Mutating a nanobody against an anti-anti-sigma factor

The target is an anti-anti-sigma regulatory factor from Legionellaceae, or possibly one domain of it.

Target sequence: MSISVKYFDNNILIKISGAFNTVTSLHAQPIFNELTEHIDRNIIIDLSKATRIDTSGIGALVFLFKRLRMAGYALELIGLHGQPLRKLKSLGLNQTMLIHPIV

Starting nanobody, numbered sequentially along the chain: QVQLVESGGGLVQPRGSLRLSCAASGFTGPIYLMSWYRQAPGKEREMVSTINALDGDTNYSDSVKGRFTISRDNAKNTVYLHMNSLKPEDTAVYYCNAVGPRENPWGQGTQVTVSS

Predicted structure:
Amino acid sequence: MSISVKYFDNNILIKISGAFNTVTSLHAQPIFNELTEHIDRNIIIDLSKATRIDTSGIGALVFLFKRLRMAGYALELIGLHGQPLRKLKSLGLNQTMLIHPIV
Amino acid sequence: QVQLVESGGGLVQPRGSLRLSCAASGFTGPIYLMSWYRQAPGKEREMVSTINALDGDTNYSDSVKGRFTISRDNAKNTVYLHMNSLKPEDTAVYYCNAVGPRENPWGQGTQVTVSS
């Protein structure tokens, strides 16, 4: 139930731990809004310690993906496994976003 | 071309130790995540450990937590798996995986056998 952001020269790393649900999405929204105001690099989201994601969390990821895509940058999800991986696959999003699951 | 080369597998006694290495080459961009997986006969491939190459954070499956340590060479794209207190249940082919921009290759695997 935490989100952290680190800036690197070529990428922004976002780490999500625990459940990515309605509550976490409300805390993520201002962060994602700020990141999309001046898009200048790709964003990598590390979900290796994420345990669950619901539709609110999915919506936040899709929002970020669309903003980055429009600006010519990529959103890459890494460390997907378990329920978050199954949820994204069930919605067909593993074919529309750059996803690097732990198989 | 992009290549992962595992080494260090072998036969070892229970409670023994082994160090696996995985050297990555040919990546055109940064590596984001390096991981070890294993597959025992008749079982699905499972995650053992990961290391985030950007910030060094590590993750372990519950079955190896406290016994195995993943580490990365600061100067190279090489990842290690230090395996201690080995059990017969750790017998498997161990695979290295690396993730980068549009690249997610797997190594060929190295056999680890723990038998009394």
């Amino acid at each position: 139930m935490s989100i952290s952001v680190k800036y690197f020269d070529n990428n922004i790393l976002i780490k999500i731990s625990g459940a990515f649900n309605t509550v976490t999405s409300l805390h993520a929204q201002p962060i994602f809004n700020e990141l999309t105001e001046h898009i200048d690099r790709n964003i990598i989201i590390d979900l290796s310690k994420a345990t669950r994601i619901d539709t609110s969390g999915i919506g936040a990821l899709v929002f970020l993906f669309k903003r980055l895509r429009m600006a010519g940058y990529a959103l890459e999800l890494i460390g997907l496994h378990g329920q978050p991986l199954r949820k994204l696959k069930s919605l067909g999003l593993n074919q529309t976003m750059l996803i690097h699951p732990i198989v | 071309q992009v290549q992962l080369v595992e080494s260090g597998g072998g036969l070892v006694q229970p409670r023994g130790s082994l160090r696996l290495s995985c050297a990555a080459s040919g990546f055109t961009g940064p590596i984001y995540l390096m991981s070890w997986y294993r597959q025992a006969p008749g079982k699905e491939r499972e995650m053992v450990s990961t290391i985030n190459a950007l910030d060094g954070d590590t993750n372990y499956s519950d079955s190896v937590k406290g016994r195995f340590t993943i580490s990365r060479d600061n100067a190279k794209n090489t990842v290690y798996l230090h395996m201690n207190s080995l059990k017969p249940e750790d017998t498997a082919v161990y695979y290295c995986n690396a993730v980068g921009p549009r690249e997610n290759p797997w190594g060929q695997g190295t056999q680890v056998t723990v038998s009394s």

All structures and outcomes here are computed predictions, so experiments might show something different.

The first design carries Leu54→Ile in CDR2. After this mutation, the binder is predicted to lose affinity relative to the starting nanobody, which remains the incumbent. Leu54 rests against Phe8 and Leu13 on the target's strands. Isoleucine is similarly hydrophobic but branches closer to the backbone, which might alter the fit, though the variant cannot be placed reliably enough to tell.

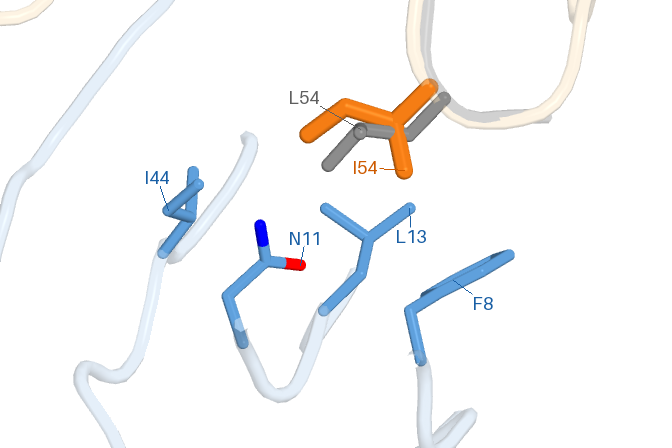
Leu54→Ile near target Phe8, Leu13 and Ile44, with the old side chain gray, the new one orange and target residues blue. Here and below, any dashes link polar atoms that lie close in one sampled model; the text counts only contacts that most of the models share.

The Tyr32→Asp/Leu54→Ile/Gly100→Ser variant is predicted to engage the target more strongly than the incumbent does, and replaces it. In CDR3, Ser100 turns a glancing contact with target His100 into a backbone hydrogen bond. Ile54 reaches target Ile44 as well as Phe8 and Leu13, and framework Trp106 gains contact with target Ile102. In CDR1, however, Asp32 gives up the tyrosine's packing against target Ile44, Glu76 and Ile78, and sits near the like charge of Glu76. The gains presumably outweigh this, but no single mutation can take the credit.

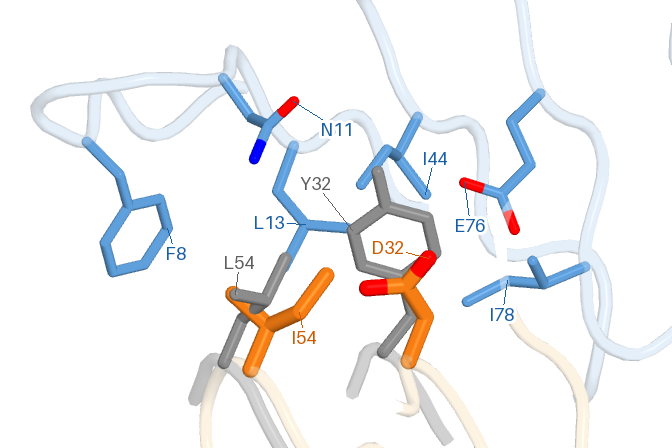
Leu54→Ile and Tyr32→Asp near target Phe8, Leu13, Ile44, Glu76 and Ile78.

For the Asn52→Leu/Asp55→Thr/Ser100→Gly variant, we'd expect binding to be far weaker than the incumbent's. In CDR2, Asn52 hydrogen-bonds to target Asp46, and Asp55 forms a salt bridge with target Lys15. Leucine's side chain cannot hydrogen-bond and threonine has no charge, so both links are probably lost, although the modelled complex is uncertain.

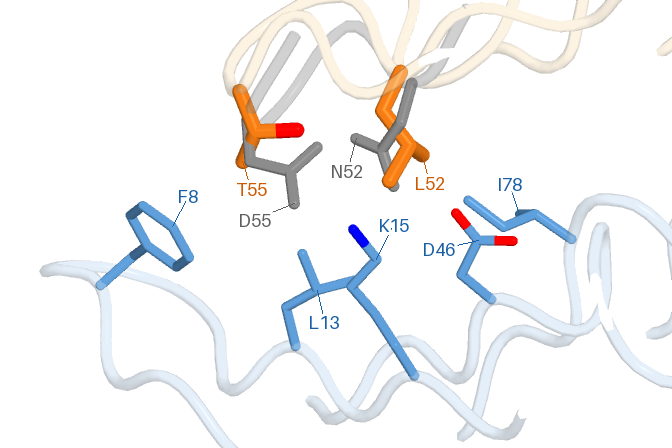
Asn52→Leu and Asp55→Thr, overlaid on the incumbent's pose, near target Leu13, Lys15 and Asp46.

With Leu33→Asp/Thr58→Asn/Arg102→Ser introduced, the binder's predicted affinity falls sharply. Leu33 in CDR1 lies against target Ile78, whereas binder Thr58 and Arg102 only graze the target. No dependable structure emerges, but a carboxylate beside that hydrophobic isoleucine is a plausible cost.

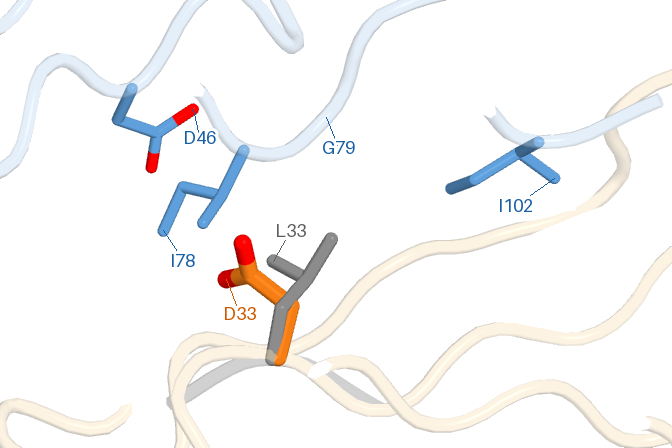
Leu33→Asp, overlaid on the incumbent's pose, near target Asp46, Ile78 and Ile102.

After Leu33→Arg/Thr50→Val/Asp57→Ser/Val99→Gly, the binder shows a large computed loss in affinity. Its placement is unresolved, so the explanation rests on the old contacts. Position 33 again takes a charge beside target Ile78, serine cannot replace Asp57's salt bridges to target Lys15 and Lys49, and glycine removes the side chain that meets target His100. Any of these could contribute.

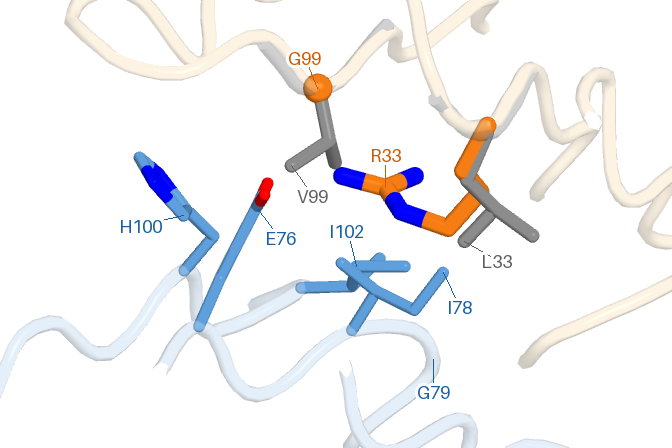
Leu33→Arg and Val99→Gly, overlaid on the incumbent's pose, near target Glu76, Ile78 and His100.

The Ala53→Val variant is modelled to engage the target less strongly than the incumbent does. Neither side chain at this CDR2 position keeps up a contact with the target. Elsewhere, binder Arg45 leaves target Val103, and binder Ser100 and Asn104 lose their hydrogen bonds to target His100 and Pro101, respectively. The effect may be indirect, since local contacts do not explain it.

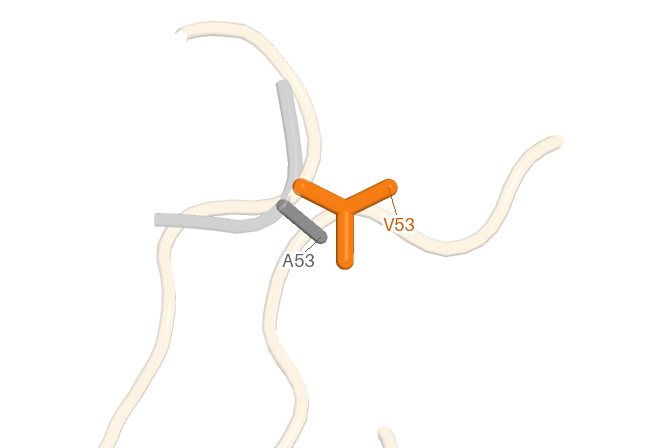
Ala53→Val, with no target residue close enough to draw.

For the Pro30→Gly/Asp32→Tyr/Pro101→Trp/Asn104→Ser variant, we'd expect stronger binding, and it becomes the incumbent. Where the binder's proline only brushes the surface, Trp101 spreads across target Asn42, Ile44, Ala74, Glu76 and Leu98. The restored Tyr32 covers target Phe8 and Ile44 and removes the like charge near Glu76. Ser104 lies against target His100 and Pro101, giving up the asparagine's hydrogen bond, while position 30 makes no lasting contact. Broader aromatic packing and relief of repulsion are likely benefits, but this design does not separate them.

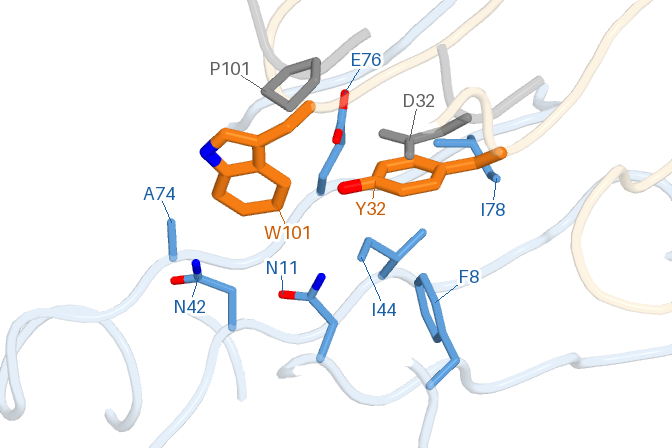
Pro101→Trp and Asp32→Tyr near target Phe8, Asn42, Ile44, Ala74 and Glu76.

With Tyr32→Glu/Asn52→Thr/Ser100→Tyr/Ser104→Thr introduced, computed affinity drops far below the incumbent's. Glutamate replaces a ring that covers target Phe8 and Ile44 with a negative charge, and threonine may be too short to keep Asn52's bond to target Asp46. Both ideas are tentative without a trustworthy model of the complex.

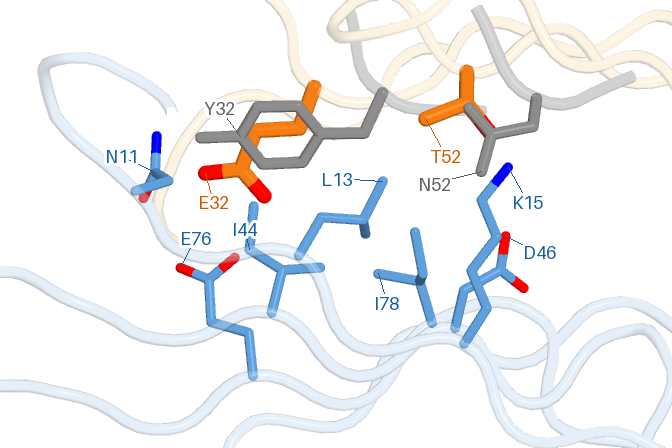
Tyr32→Glu and Asn52→Thr near target Ile44, Asp46 and Glu76.

After Tyr32→Arg/Arg102→Gly/Ser104→Ile, the binder is predicted to suffer a large loss in affinity. Arg32 forms a salt bridge with target Glu76 but no longer touches Phe8. Gly102 loses the arginine's backbone hydrogen bond to target Glu76 and its packing against Leu98. Ile104 misses target Pro101, and binder Leu33 parts from target Ile78. These losses apparently outweigh the salt bridge and the contacts gained elsewhere, so an attractive new charge pair is no guarantee of improvement.

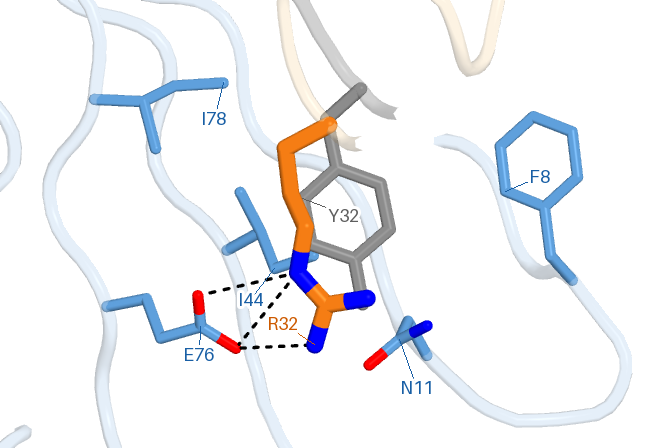
Tyr32→Arg near target Phe8, Ile44, Glu76 and Ile78.

The Thr50→Gly/Thr58→Val/Ser100→Gly/Ser104→Asp variant is expected to engage the target far less strongly than the incumbent does. In the incumbent, Thr58 makes a backbone hydrogen bond to target Lys49, and Ser104 sits against the target's His100 and Pro101. The new glycines may loosen the binder, and aspartate may be costly to shield from water, but the variant's position is too uncertain to check.

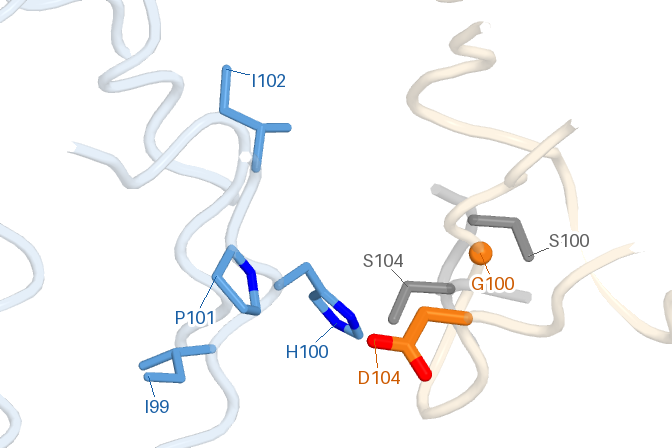
Ser104→Asp and Ser100→Gly near target His100, Pro101 and Ile102.

For the Asp55→Thr/Ser100→Gly/Trp101→Pro/Glu103→Arg variant, we'd expect much weaker binding than the incumbent's. It removes both the charge that pairs with target Lys15 and the broad ring lying over target Ile44 and Ala74. Those are plausible causes, though no clear binding arrangement is found.

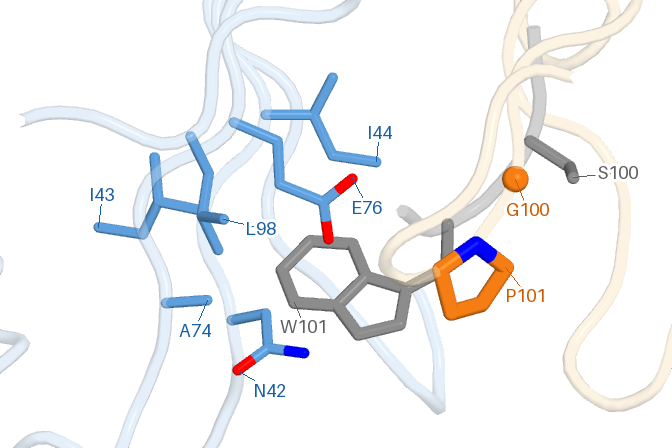
Trp101→Pro and Ser100→Gly near target Asn42, Ile44, Ala74 and Glu76.

With Ala53→Val introduced into the present incumbent, predicted affinity rises, and the mutation is carried forward. Position 53 still has no stable contact with the target, so contacts do not explain the gain. The same mutation was unfavorable earlier, which suggests that its effect depends on the surrounding loops.

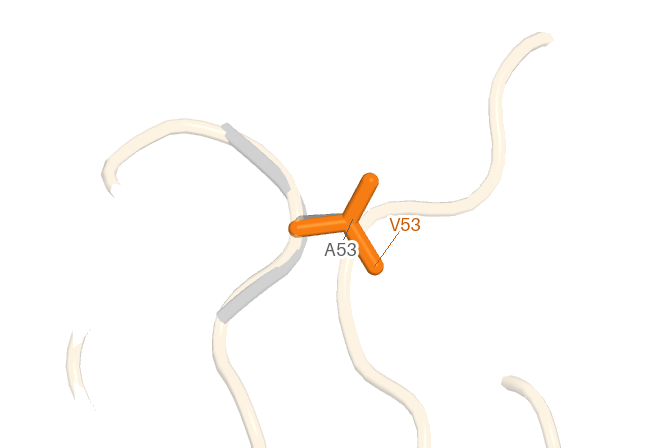
Ala53→Val, with no target residue near enough to appear.

After Tyr32→Trp/Asp57→Leu/Glu103→Pro/Ser104→Gly, the binder shows a steep modelled loss in affinity relative to the new incumbent. Leucine cannot keep Asp57's salt bridges to target Lys15 and Lys49. Tryptophan might also crowd target Phe8 and Ile44, and proline and glycine could reshape CDR3, but there is no reliable structure to confirm this.

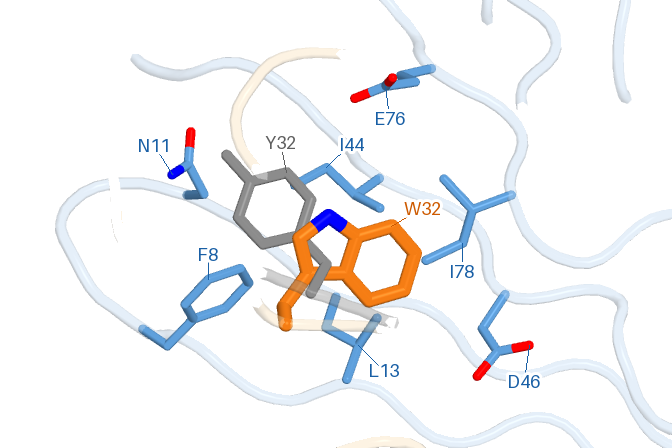
Tyr32→Trp, overlaid on the incumbent's pose, near target Phe8, Ile44 and Glu76.

The Asp55→Gly/Trp101→Phe/Ser104→Asp variant is predicted to engage the target much less strongly than the incumbent does. Glycine forfeits the salt bridge to target Lys15, and phenylalanine offers less surface than tryptophan to the patch around target Ile44 and Ala74. With position 104 also changed and the geometry in doubt, the cost cannot be apportioned.

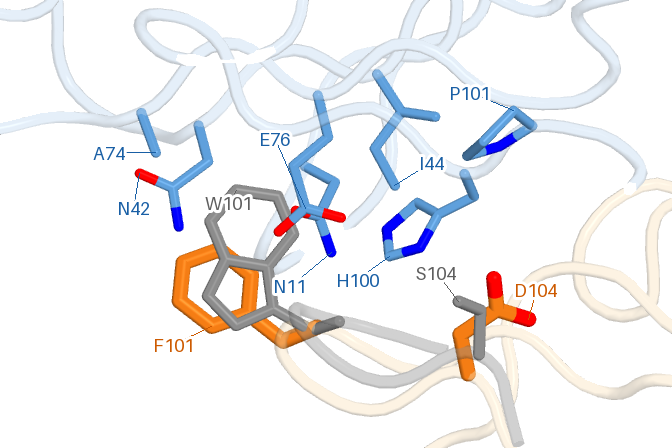
Trp101→Phe and Ser104→Asp near target Ile44, Ala74, His100 and Pro101.

For the Ser104→Arg variant, we'd expect binding to be far weaker than the incumbent's. Here a single CDR3 mutation is responsible. Serine fits against target His100 and Pro101, and a long, charged side chain probably suits that spot poorly, although the variant settles into no convincing orientation.

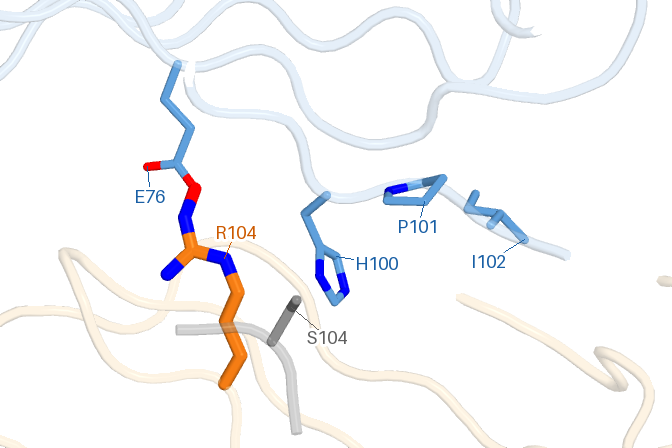
Ser104→Arg near target Glu76, His100 and Pro101.

With Tyr32→His/Asn52→Val/Asp55→Gly/Thr58→Ile introduced, computed affinity falls steeply. Valine and glycine strip CDR2 of the groups that bond to target Asp46 and Lys15, while histidine offers target Phe8 and Ile44 a smaller, more polar ring. These losses are inferred from the incumbent, because the variant's complex is poorly defined.

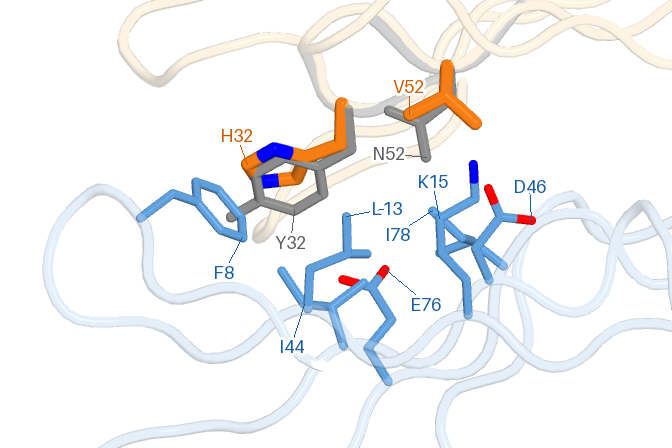
Tyr32→His and Asn52→Val, overlaid on the incumbent's pose, near target Phe8, Ile44 and Asp46.

The best design overall carries Pro30→Gly/Ala53→Val/Leu54→Ile/Gly100→Ser/Pro101→Trp/Asn104→Ser, with position 32 back at its original tyrosine. It is predicted to bind far better than the starting nanobody, and its interface is modelled with confidence.

Final sequence: QVQLVESGGGLVQPRGSLRLSCAASGFTGGIYLMSWYRQAPGKEREMVSTINVIDGDTNYSDSVKGRFTISRDNAKNTVYLHMNSLKPEDTAVYYCNAVSWRESPWGQGTQVTVSS

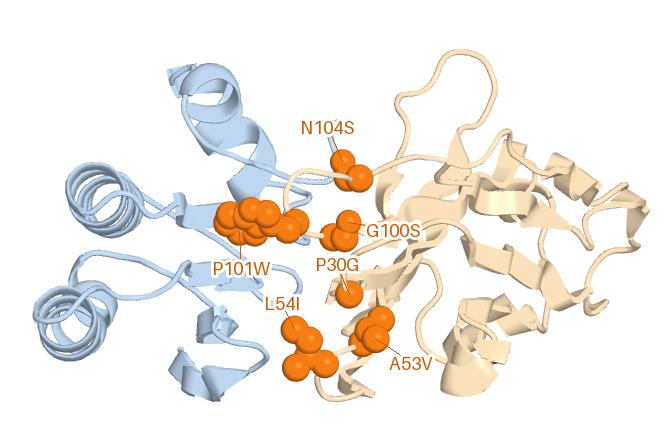
The final complex, with the target pale blue, the binder pale orange and side chains that differ from the start as orange spheres.

The predictions favor a binder that covers the target's strands with aromatic and aliphatic side chains: Tyr32 on target Phe8 and Ile44, Leu33 on Ile78, Ile54 on Lys6, Phe8 and Leu13, and a large Trp101 across Asn42, Ile44, Ala74 and Glu76. Alongside these, they favor polar partners in CDR2, with Asn52 bonding to target Asp46, acidic Asp55 and Asp57 pairing with target Lys15, and Asp57 also reaching Lys49. Binder Arg102 adds a backbone hydrogen bond to target Glu76. The target's tail, from His100 to Val103, is met by binder Val99, a small Ser104 and the framework aromatics Tyr37 and Trp106.

The clearest thing to avoid is arginine at binder position 104. Designs that put a charge at 33, remove the polar groups at 52, 55 or 57, or shrink Trp101 are also predicted to bind much more weakly, though those mutations always come with others. Ile54 and Val53 each appear in both a gain and a loss, so they are best judged within the sequence that will carry them.